Nanobody design against a DUF6894 domain-containing protein

Target sequence: MPRYHFHFREGGRTTKDLEGTELADEEEAVREAMFAAKEMIAHALLRGEPVPRGAEFDVTDSEGRHLYSFQFSFAADYSIAVL

Starting nanobody sequence: QVQLVESGGGLVQTGGSLRLSCAASGRTSSIYAMGWFRQAPGKEREFVSSIILSDGSLFYANSVKGRFTISRDNAKNTVYLQMNSLKAEDTAVYYCAALVDRYSSPITPSKYDYWGQGTQVTVSS

A model of the two together, with the target as the first chain:
């Protein structure tokens, strides 16, 4: 199975995903990135912390080729639906 | 039924800018995401950018990141693609598309349900 890496960026800082995740295809990688973003937002809300803003995943394949970026946002009226 | 109308294409020199617009009409409340795709002659349709209408999350192909910006009109189902620093390789027909199924990938052309007619963008010396 292909391996995808989800490098996280926020506020000019990058946290590299060195391990990566084996996923069936690029479509599954998109769903994984979206799920990971929702988990981060839910976690921030539960801890009373600021929701990440200007945060993104930069998605690469196992050869390090950049495929796409996913910039996640969170409107205040959307925060309640996570509970 | 959703109808999509693109506008704003044209001829521009390398390094120039264009702004594309896509107005959605009809059953627009069913739309989960709107996206831009492009097709150059003899090539397959490729993903450019998309936006999830409910939360404003954005996707960009690596080839356009930092140069193109997708945005929406908060009051209407209209999306824009601001294209800056245009290169010859950006020459293509640009299509607006709408995705209804919230479980489908917003970067995958075959998942999109409704398509506009396309607008030509030509970048020349």
């Amino acid at each position: 199975m292909p391996r995808y890496h989800f490098h996280f960026r926020e506020g000019g800082r990058t946290t590299k995903d060195l391990e990566g995740t084996e996923l069936a295809d690029e479509e599954e990688a998109v769903r994984e990135a979206m799920f990971a973003a929702k988990e981060m937002i839910a976690h921030a809300l539960l801890r009373g912390e600021p929701v990440p803003r200007g945060a993104e995943f930069d998605v690469t394949d196992s050869e390090g080729r950049h495929l796409y970026s996913f910039q996640f946002s969170f409107a205040a009226d959307y925060s309640i639906a996570v509970l | 039924q959703v109808q999509l109308v693109e506008s704003g294409g044209g001829l521009v020199q390398t390094g120039g800018s264009l702004r594309l617009s896509c107005a959605a009409s009809g059953r627009t409340s069913s739309i989960y995401a709107m996206g831009w795709f492009r097709q150059a002659p003899g090539k397959e349709r490729e993903f450019v950018s998309s936006i999830i209408l409910s939360d404003g999350s954005l996707f960009y192909a690596n080839s356009v990141k930092g140069r193109f910006t997708i945005s929406r009109d908060n009051a209407k189902n209209t999306v824009y693609l601001q294209m800056n620093s245009l290169k010859a390789e950006d020459t293509a027909v640009y299509y607006c598309a709408a995705l209804v199924d919230r479980y489908s990938s917003p970067i995958t052309p075959s998942k999109y349900d409704y398509w506009g007619q396309g607008t030509q963008v030509t970048v020349s010396s």

The site spanned a target helix bearing E26, E27, V30, R31, M34 and K38, and a neighbouring strand running from L67 to S73. In the starting design, the binder's CDR3 lay against the helix. CDR2 and the adjoining framework paired with the strand through backbone hydrogen bonds, from binder L58, Y60 and N62 to target Q71, S69 and L67, respectively. Residues are numbered sequentially along each chain, without an antibody numbering scheme, and all mutations are in the binder. Every structure and outcome described here was computed rather than measured.

Candidate 1. F59V+Y103T changed two loops. In CDR2, F59 had bridged helix and strand by resting on target V30, M34, Y68 and F70, while Y103 in CDR3 only grazed target R31. The pair ranked far higher than the start and became the best design so far. V59 kept Y68 and F70, and T103 formed a backbone hydrogen bond with R31. Elsewhere, binder F47 reached target Y68, N62 packed against target L67, and S105 hydrogen-bonded to the backbone of target E27. Removing two bulky rings may have let the binder settle closer, although neither mutation can be credited alone.

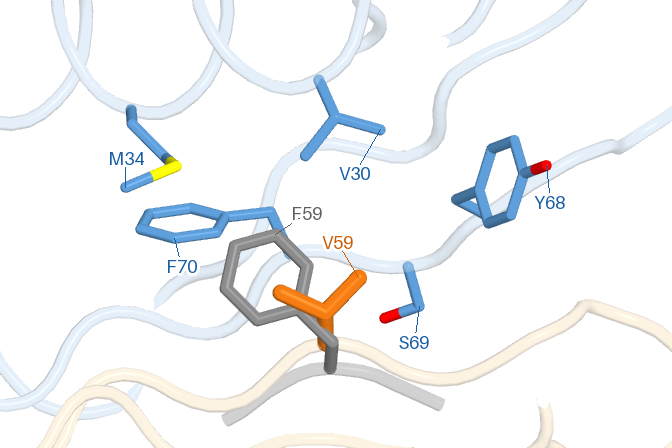
F59V beside target V30, M34, Y68, S69 and F70, with the old side chain in gray, the new one in orange and target residues in blue. In every panel, a dashed line is a polar contact in that particular model; a bond that most other predictions lack is treated as absent in the text.

Candidate 2. I107T altered a CDR3 residue that sat against target E26, E27, V30 and Y68. Predicted affinity decreased sharply, and the mutation was dropped. The model could not place this binder reliably, so no new contacts could be read. Threonine is branched like isoleucine but smaller and more polar, which probably made it a poor match for the nonpolar surface of V30 and Y68.

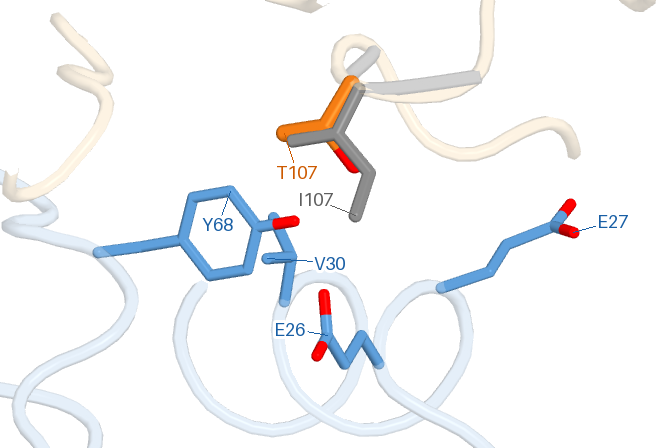
I107T laid onto the earlier design's pose, near target E26, E27, V30 and Y68.

Candidate 3. Y32D+I107T combined the same change at I107 with one in CDR1, where Y32 had brushed target M34. This candidate ranked far below the best design so far. D32 made no consistent contact, and T107 retained V30 and Y68 but lost E26 and E27. The hydrogen bond from binder S105 to target E27 also disappeared. Since I107T had been costly alone, it could account for the result without any contribution from Y32D.

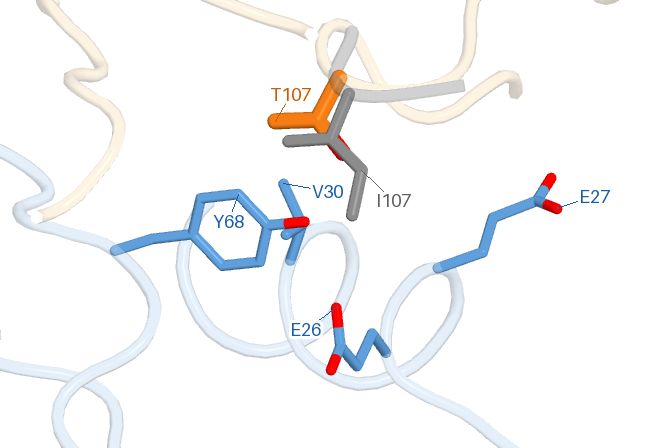
I107T with target E26, E27, V30 and Y68.

Candidate 4. G56P+I107D replaced a CDR2 glycine at the edge of target S73, along with the isoleucine on the helix. The combination was predicted to be strongly deleterious, and it yielded no trustworthy binding geometry. Aspartate would put a negative charge beside target E26 and E27 while giving up nonpolar packing. Proline may also have strained the CDR2 turn, but the two effects were not separated.

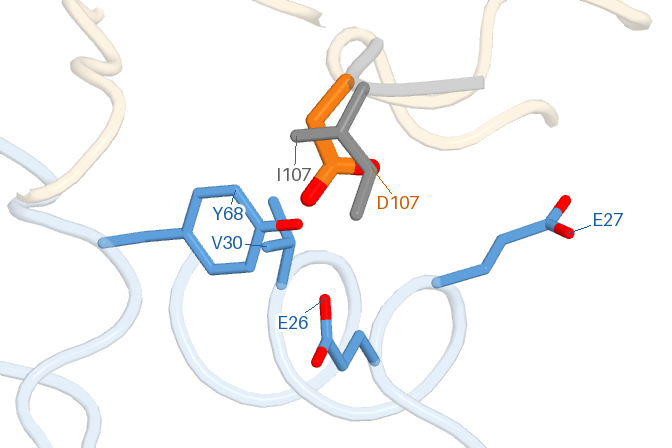
I107D superimposed on the earlier design's pose, among target E26, E27, V30 and Y68.

Candidate 5. P106K exchanged the CDR3 proline that lay on target V30 and M34. It was predicted to destabilize the complex severely, leaving the binder's placement uncertain. Proline offers a compact nonpolar ring and restricts the loop's backbone. A flexible, charged lysine probably lost both advantages over this hydrophobic stretch of helix.

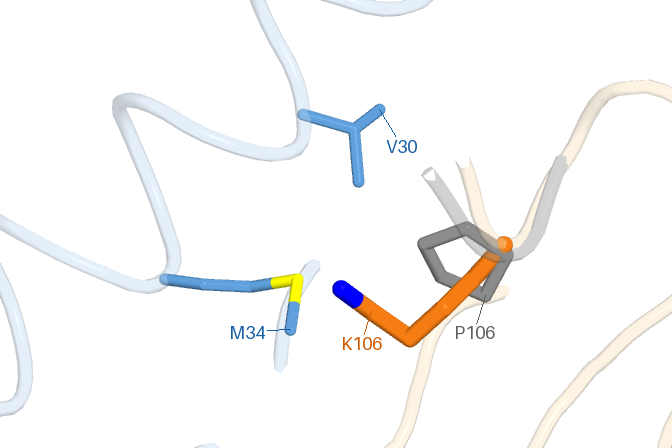
P106K overlaid on the earlier design's pose, facing target V30 and M34.

Candidate 6. D55T+L58Y changed two CDR2 residues. D55 had lightly touched target K38, S73, F74 and Y78, and L58 paired through its backbone with target Q71. The candidate ranked much worse, and neither mutation was kept. No dependable arrangement emerged to explain why. Losing a negative charge near K38 and adding a large ring beside the strand were both plausible causes.

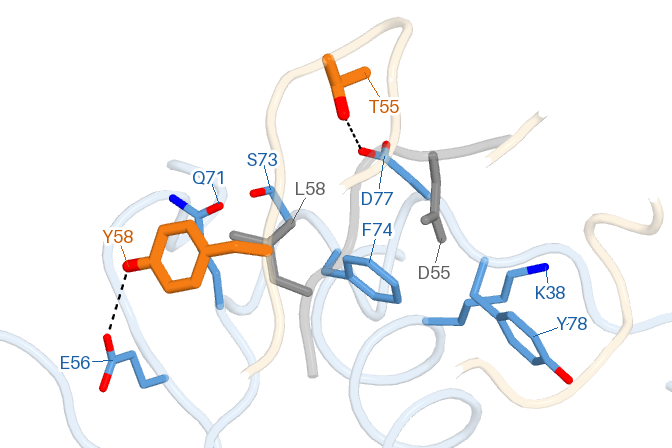
L58Y and D55T, with target K38, E56, Q71, S73, F74, D77 and Y78.

Candidate 7. L58V shortened the side chain at the position whose backbone was bonded to target Q71. This was predicted to be beneficial, and V58 joined V59 and T103 in the best design so far. The backbone bond survived, and valine also packed against Q71. Valine may have sat more comfortably than leucine along the paired strands, though the added contact was not necessarily the cause.

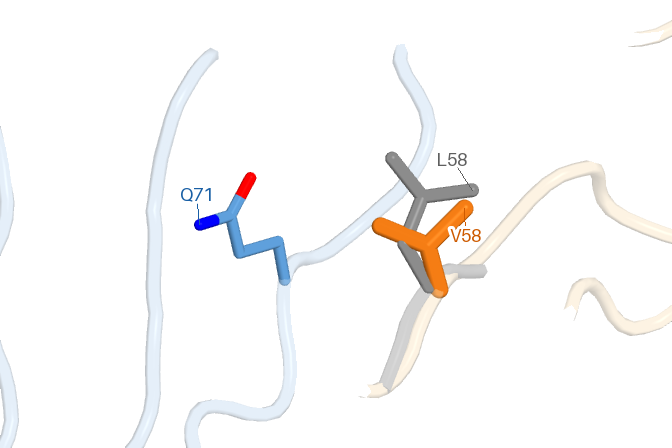
L58V next to target Q71.

Candidate 8. G56R+S57D+T108S involved both CDR2 and CDR3. G56 had no persistent contact at this stage, S57 lay against target F70 and F72, and T108 only skimmed target E27. Predicted affinity increased, and all three mutations were carried forward. R56 remained clear of the target, and D57 kept both phenylalanine contacts. S108 packed on E27 and hydrogen-bonded to it, as suits a small hydroxyl side chain beside a carboxylate. In this design, binder D55 also formed a salt bridge with target K38. The new polar contacts may explain the gain, but no single mutation was isolated.

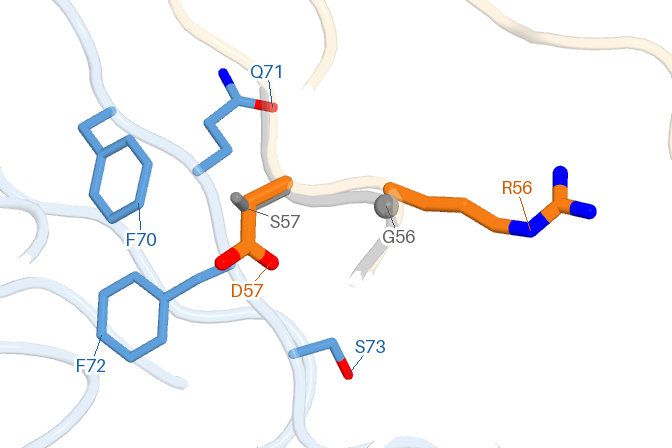
S57D and G56R near target F70, Q71, F72 and S73.

Candidate 9. V58M put a longer, unbranched side chain where valine both packed on target Q71 and paired with its backbone. The change was predicted to be neutral, so V58 stayed. M58 kept the backbone bond but lost the packing. That contact therefore appeared dispensable, and the contacts did not explain valine's earlier advantage over leucine.

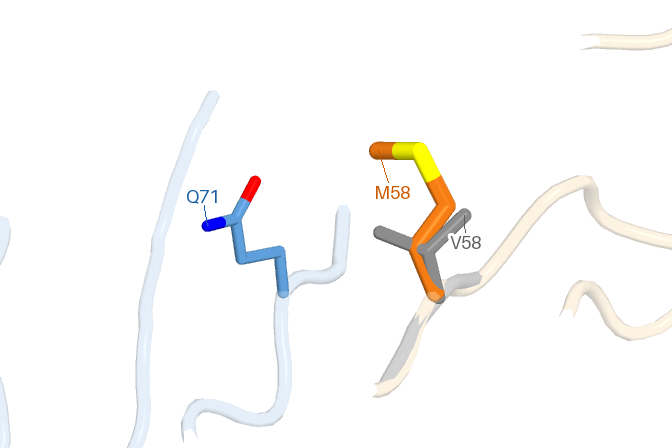
V58M alongside target Q71.

Candidate 10. I52V+D57I+V58T altered three CDR2 residues, which had touched target M34, the F70 and F72 pair, and Q71, respectively. It ranked far lower than the best design so far. V52 still met M34, and T58 added a hydrogen bond to the Q71 backbone. I57, however, left the phenylalanines for target M34, A37, K38 and I41. Binder Y32 gained a hydrogen bond to target K38, and binder K65 a salt bridge with target D58. Meanwhile, binder V59 lost target Y68, and T103 and S105 lost their hydrogen bonds to the helix. The interface seemed to have shifted, with the new contacts failing to compensate for those given up.

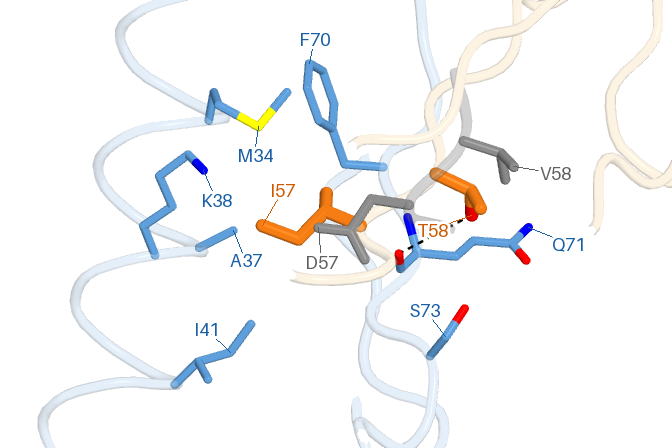
D57I and V58T amid target M34, A37, K38, I41, F70, Q71 and S73.

Candidate 11. D57N+V58I+K111V revisited the residues on target F70, F72 and Q71, and replaced a CDR3 lysine that by then had no regular target contact. The set was predicted to be deleterious and was not retained. N57 kept F70 and hydrogen-bonded to the backbone of target S73, but lost F72. I58 kept only the backbone bond to Q71, and V111 made no lasting contact. Losing F72 may have mattered, as may removing either charge.

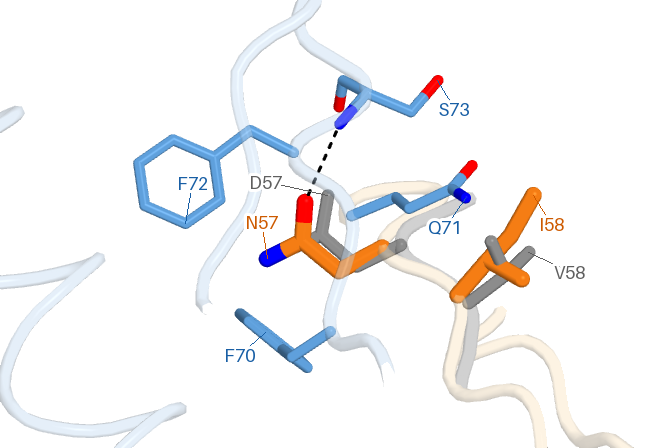
D57N and V58I by target F70, Q71, F72 and S73.

Candidate 12. S104W+I107K+S108Y introduced three large side chains into CDR3. S104 had been marginally in contact with target R31, I107 occupied the patch around target V30 and Y68, and S108 was bonded to target E27. Predicted affinity fell steeply, and the model found no convincing way to seat the binder. Lysine might seem suited to the nearby E26 and E27, but it would replace a closely fitted hydrophobic group. The two aromatic rings may also have crowded the helix.

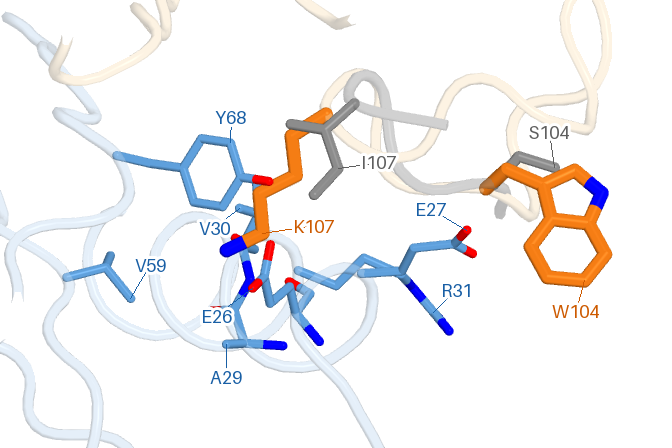
I107K and S104W laid onto the earlier design's pose, with target E26, E27, A29, V30, R31, V59 and Y68.

Candidate 13. D55F+V58L+V59F restored two starting residues and replaced the aspartate paired with target K38. V58 had lain on target Q71, and binder V59 on target V30, Y68 and F70. The candidate ranked far worse. F55 formed no stable contact in place of the salt bridge, L58 kept just its backbone bond, and F59 gained target M34 but lost Y68. Three further contacts vanished: binder I52 with target M34, D57 with target F72, and T103 with target R31. This was consistent with a ring at 59 holding the surfaces apart, although the lost salt bridge and the return to leucine could also have contributed.

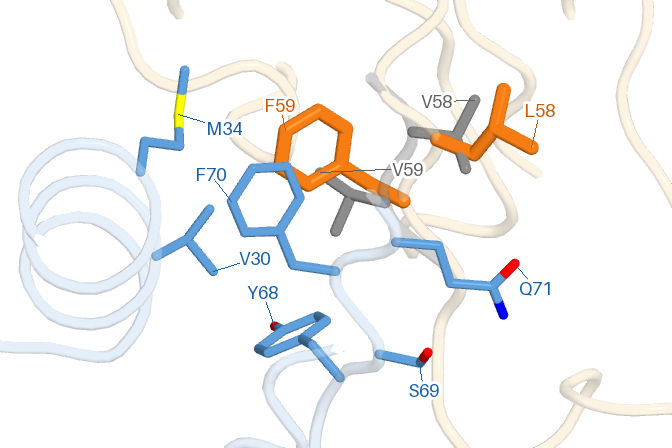
V59F and V58L against target V30, M34, Y68, S69, F70 and Q71.

Candidate 14. V58A+S104K+I107E trimmed the valine on target Q71 and placed charges at the serine near target R31 and the isoleucine beside target E26, E27, V30 and Y68. Together they were predicted to destabilize the complex greatly, and the binding geometry was left unresolved. Each new charge would face a like charge on the target, K104 near R31 and E107 near the two glutamates. Repulsion and lost packing were thus likely explanations.

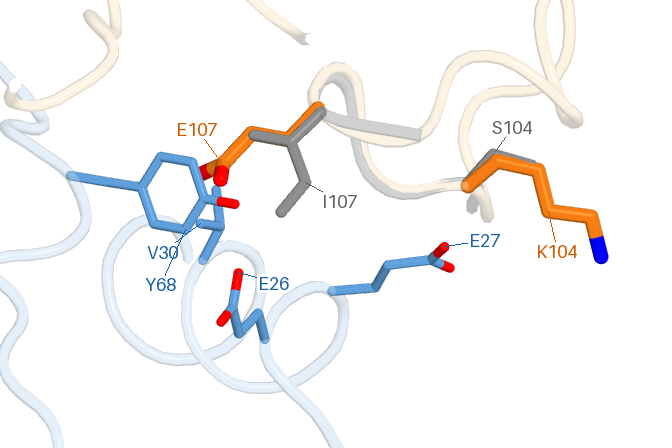
I107E and S104K superimposed on the earlier design's pose, near target E26, E27, V30 and Y68.

Candidate 15. I107L moved only the branch point of the side chain touching target E26, E27, V30 and Y68. The mutation was predicted to be strongly deleterious, so isoleucine remained. L107 reached the same four residues, but the hydrogen bond from binder S105 to the backbone of target E27 was lost, as it had been with threonine in candidate 3. Hydrophobicity alone appeared insufficient, and isoleucine's particular shape may have held CDR3 in position against the helix.

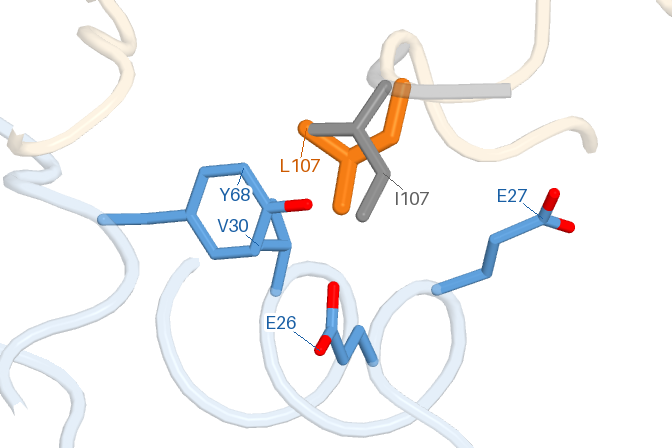
I107L among target E26, E27, V30 and Y68.

Candidate 16. I52F+V58P+T103S changed the isoleucine on target M34, the valine paired with target Q71, and the threonine bonded to target R31. It ranked far lower, with no credible placement of the binder. Proline lacks a backbone amide hydrogen and fits poorly into paired strands, so it may have disrupted the link to Q71. Crowding by F52 or an effect of S103 could not be excluded.

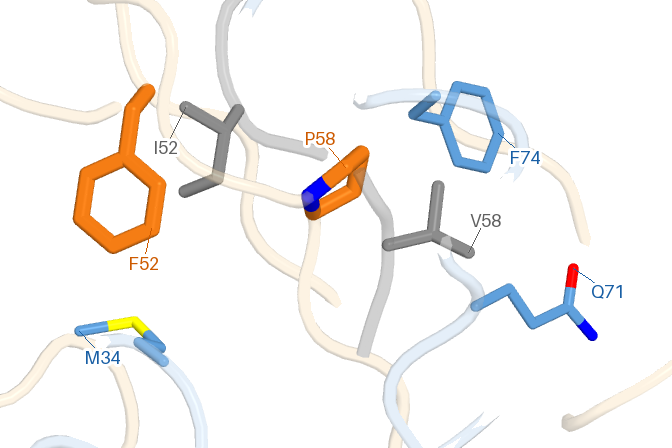
V58P and I52F near target M34, Q71 and F74.

The best design overall was candidate 8, which carried G56R+S57D+L58V+F59V+Y103T+T108S. It ranked far higher than the starting nanobody, and its interface was predicted with confidence.

Final nanobody sequence: QVQLVESGGGLVQTGGSLRLSCAASGRTSSIYAMGWFRQAPGKEREFVSSIILSDRDVVYANSVKGRFTISRDNAKNTVYLQMNSLKAEDTAVYYCAALVDRTSSPISPSKYDYWGQGTQVTVSS

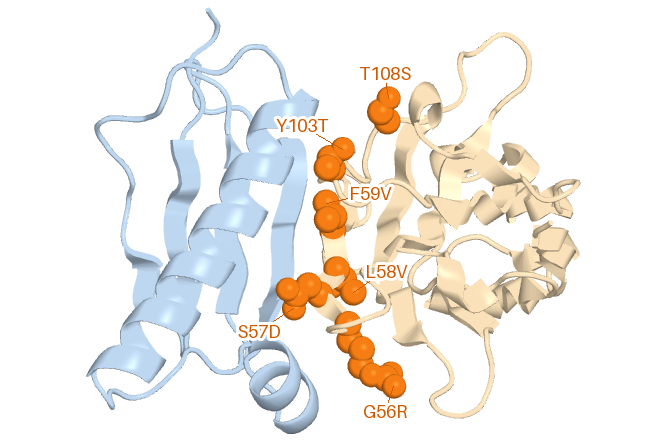
The whole final complex, with the target in pale blue, the binder in pale orange and the side chains that differ from the start as orange spheres.

Against this target, the predictions favored a binder that paired with the strand while fitting CDR3 closely to the helix. Along the strand, binder positions 58, 60 and 62 supplied backbone hydrogen bonds to target Q71, S69 and L67, with valine or methionine preferred at 58. The nonpolar surface of target V30, M34, Y68 and F70 was best served by compact hydrophobic side chains: I52, V59, P106 and specifically isoleucine at 107, supported by framework F47. Small hydroxyl-bearing residues at binder 103, 105 and 108 hydrogen-bonded to target R31 and E27. Binder D55 and K65 formed salt bridges with target K38 and E56, and D57 rested on target F70 and F72.

The clearest changes to avoid were lysine at 106 and threonine or leucine at 107, each of which was predicted to be very costly alone. Charges at 107, proline at 56 or 58, and aromatic rings at 52, 55, 58, 59, 103, 104 or 108 were also disfavored, though that evidence came only from combined mutations.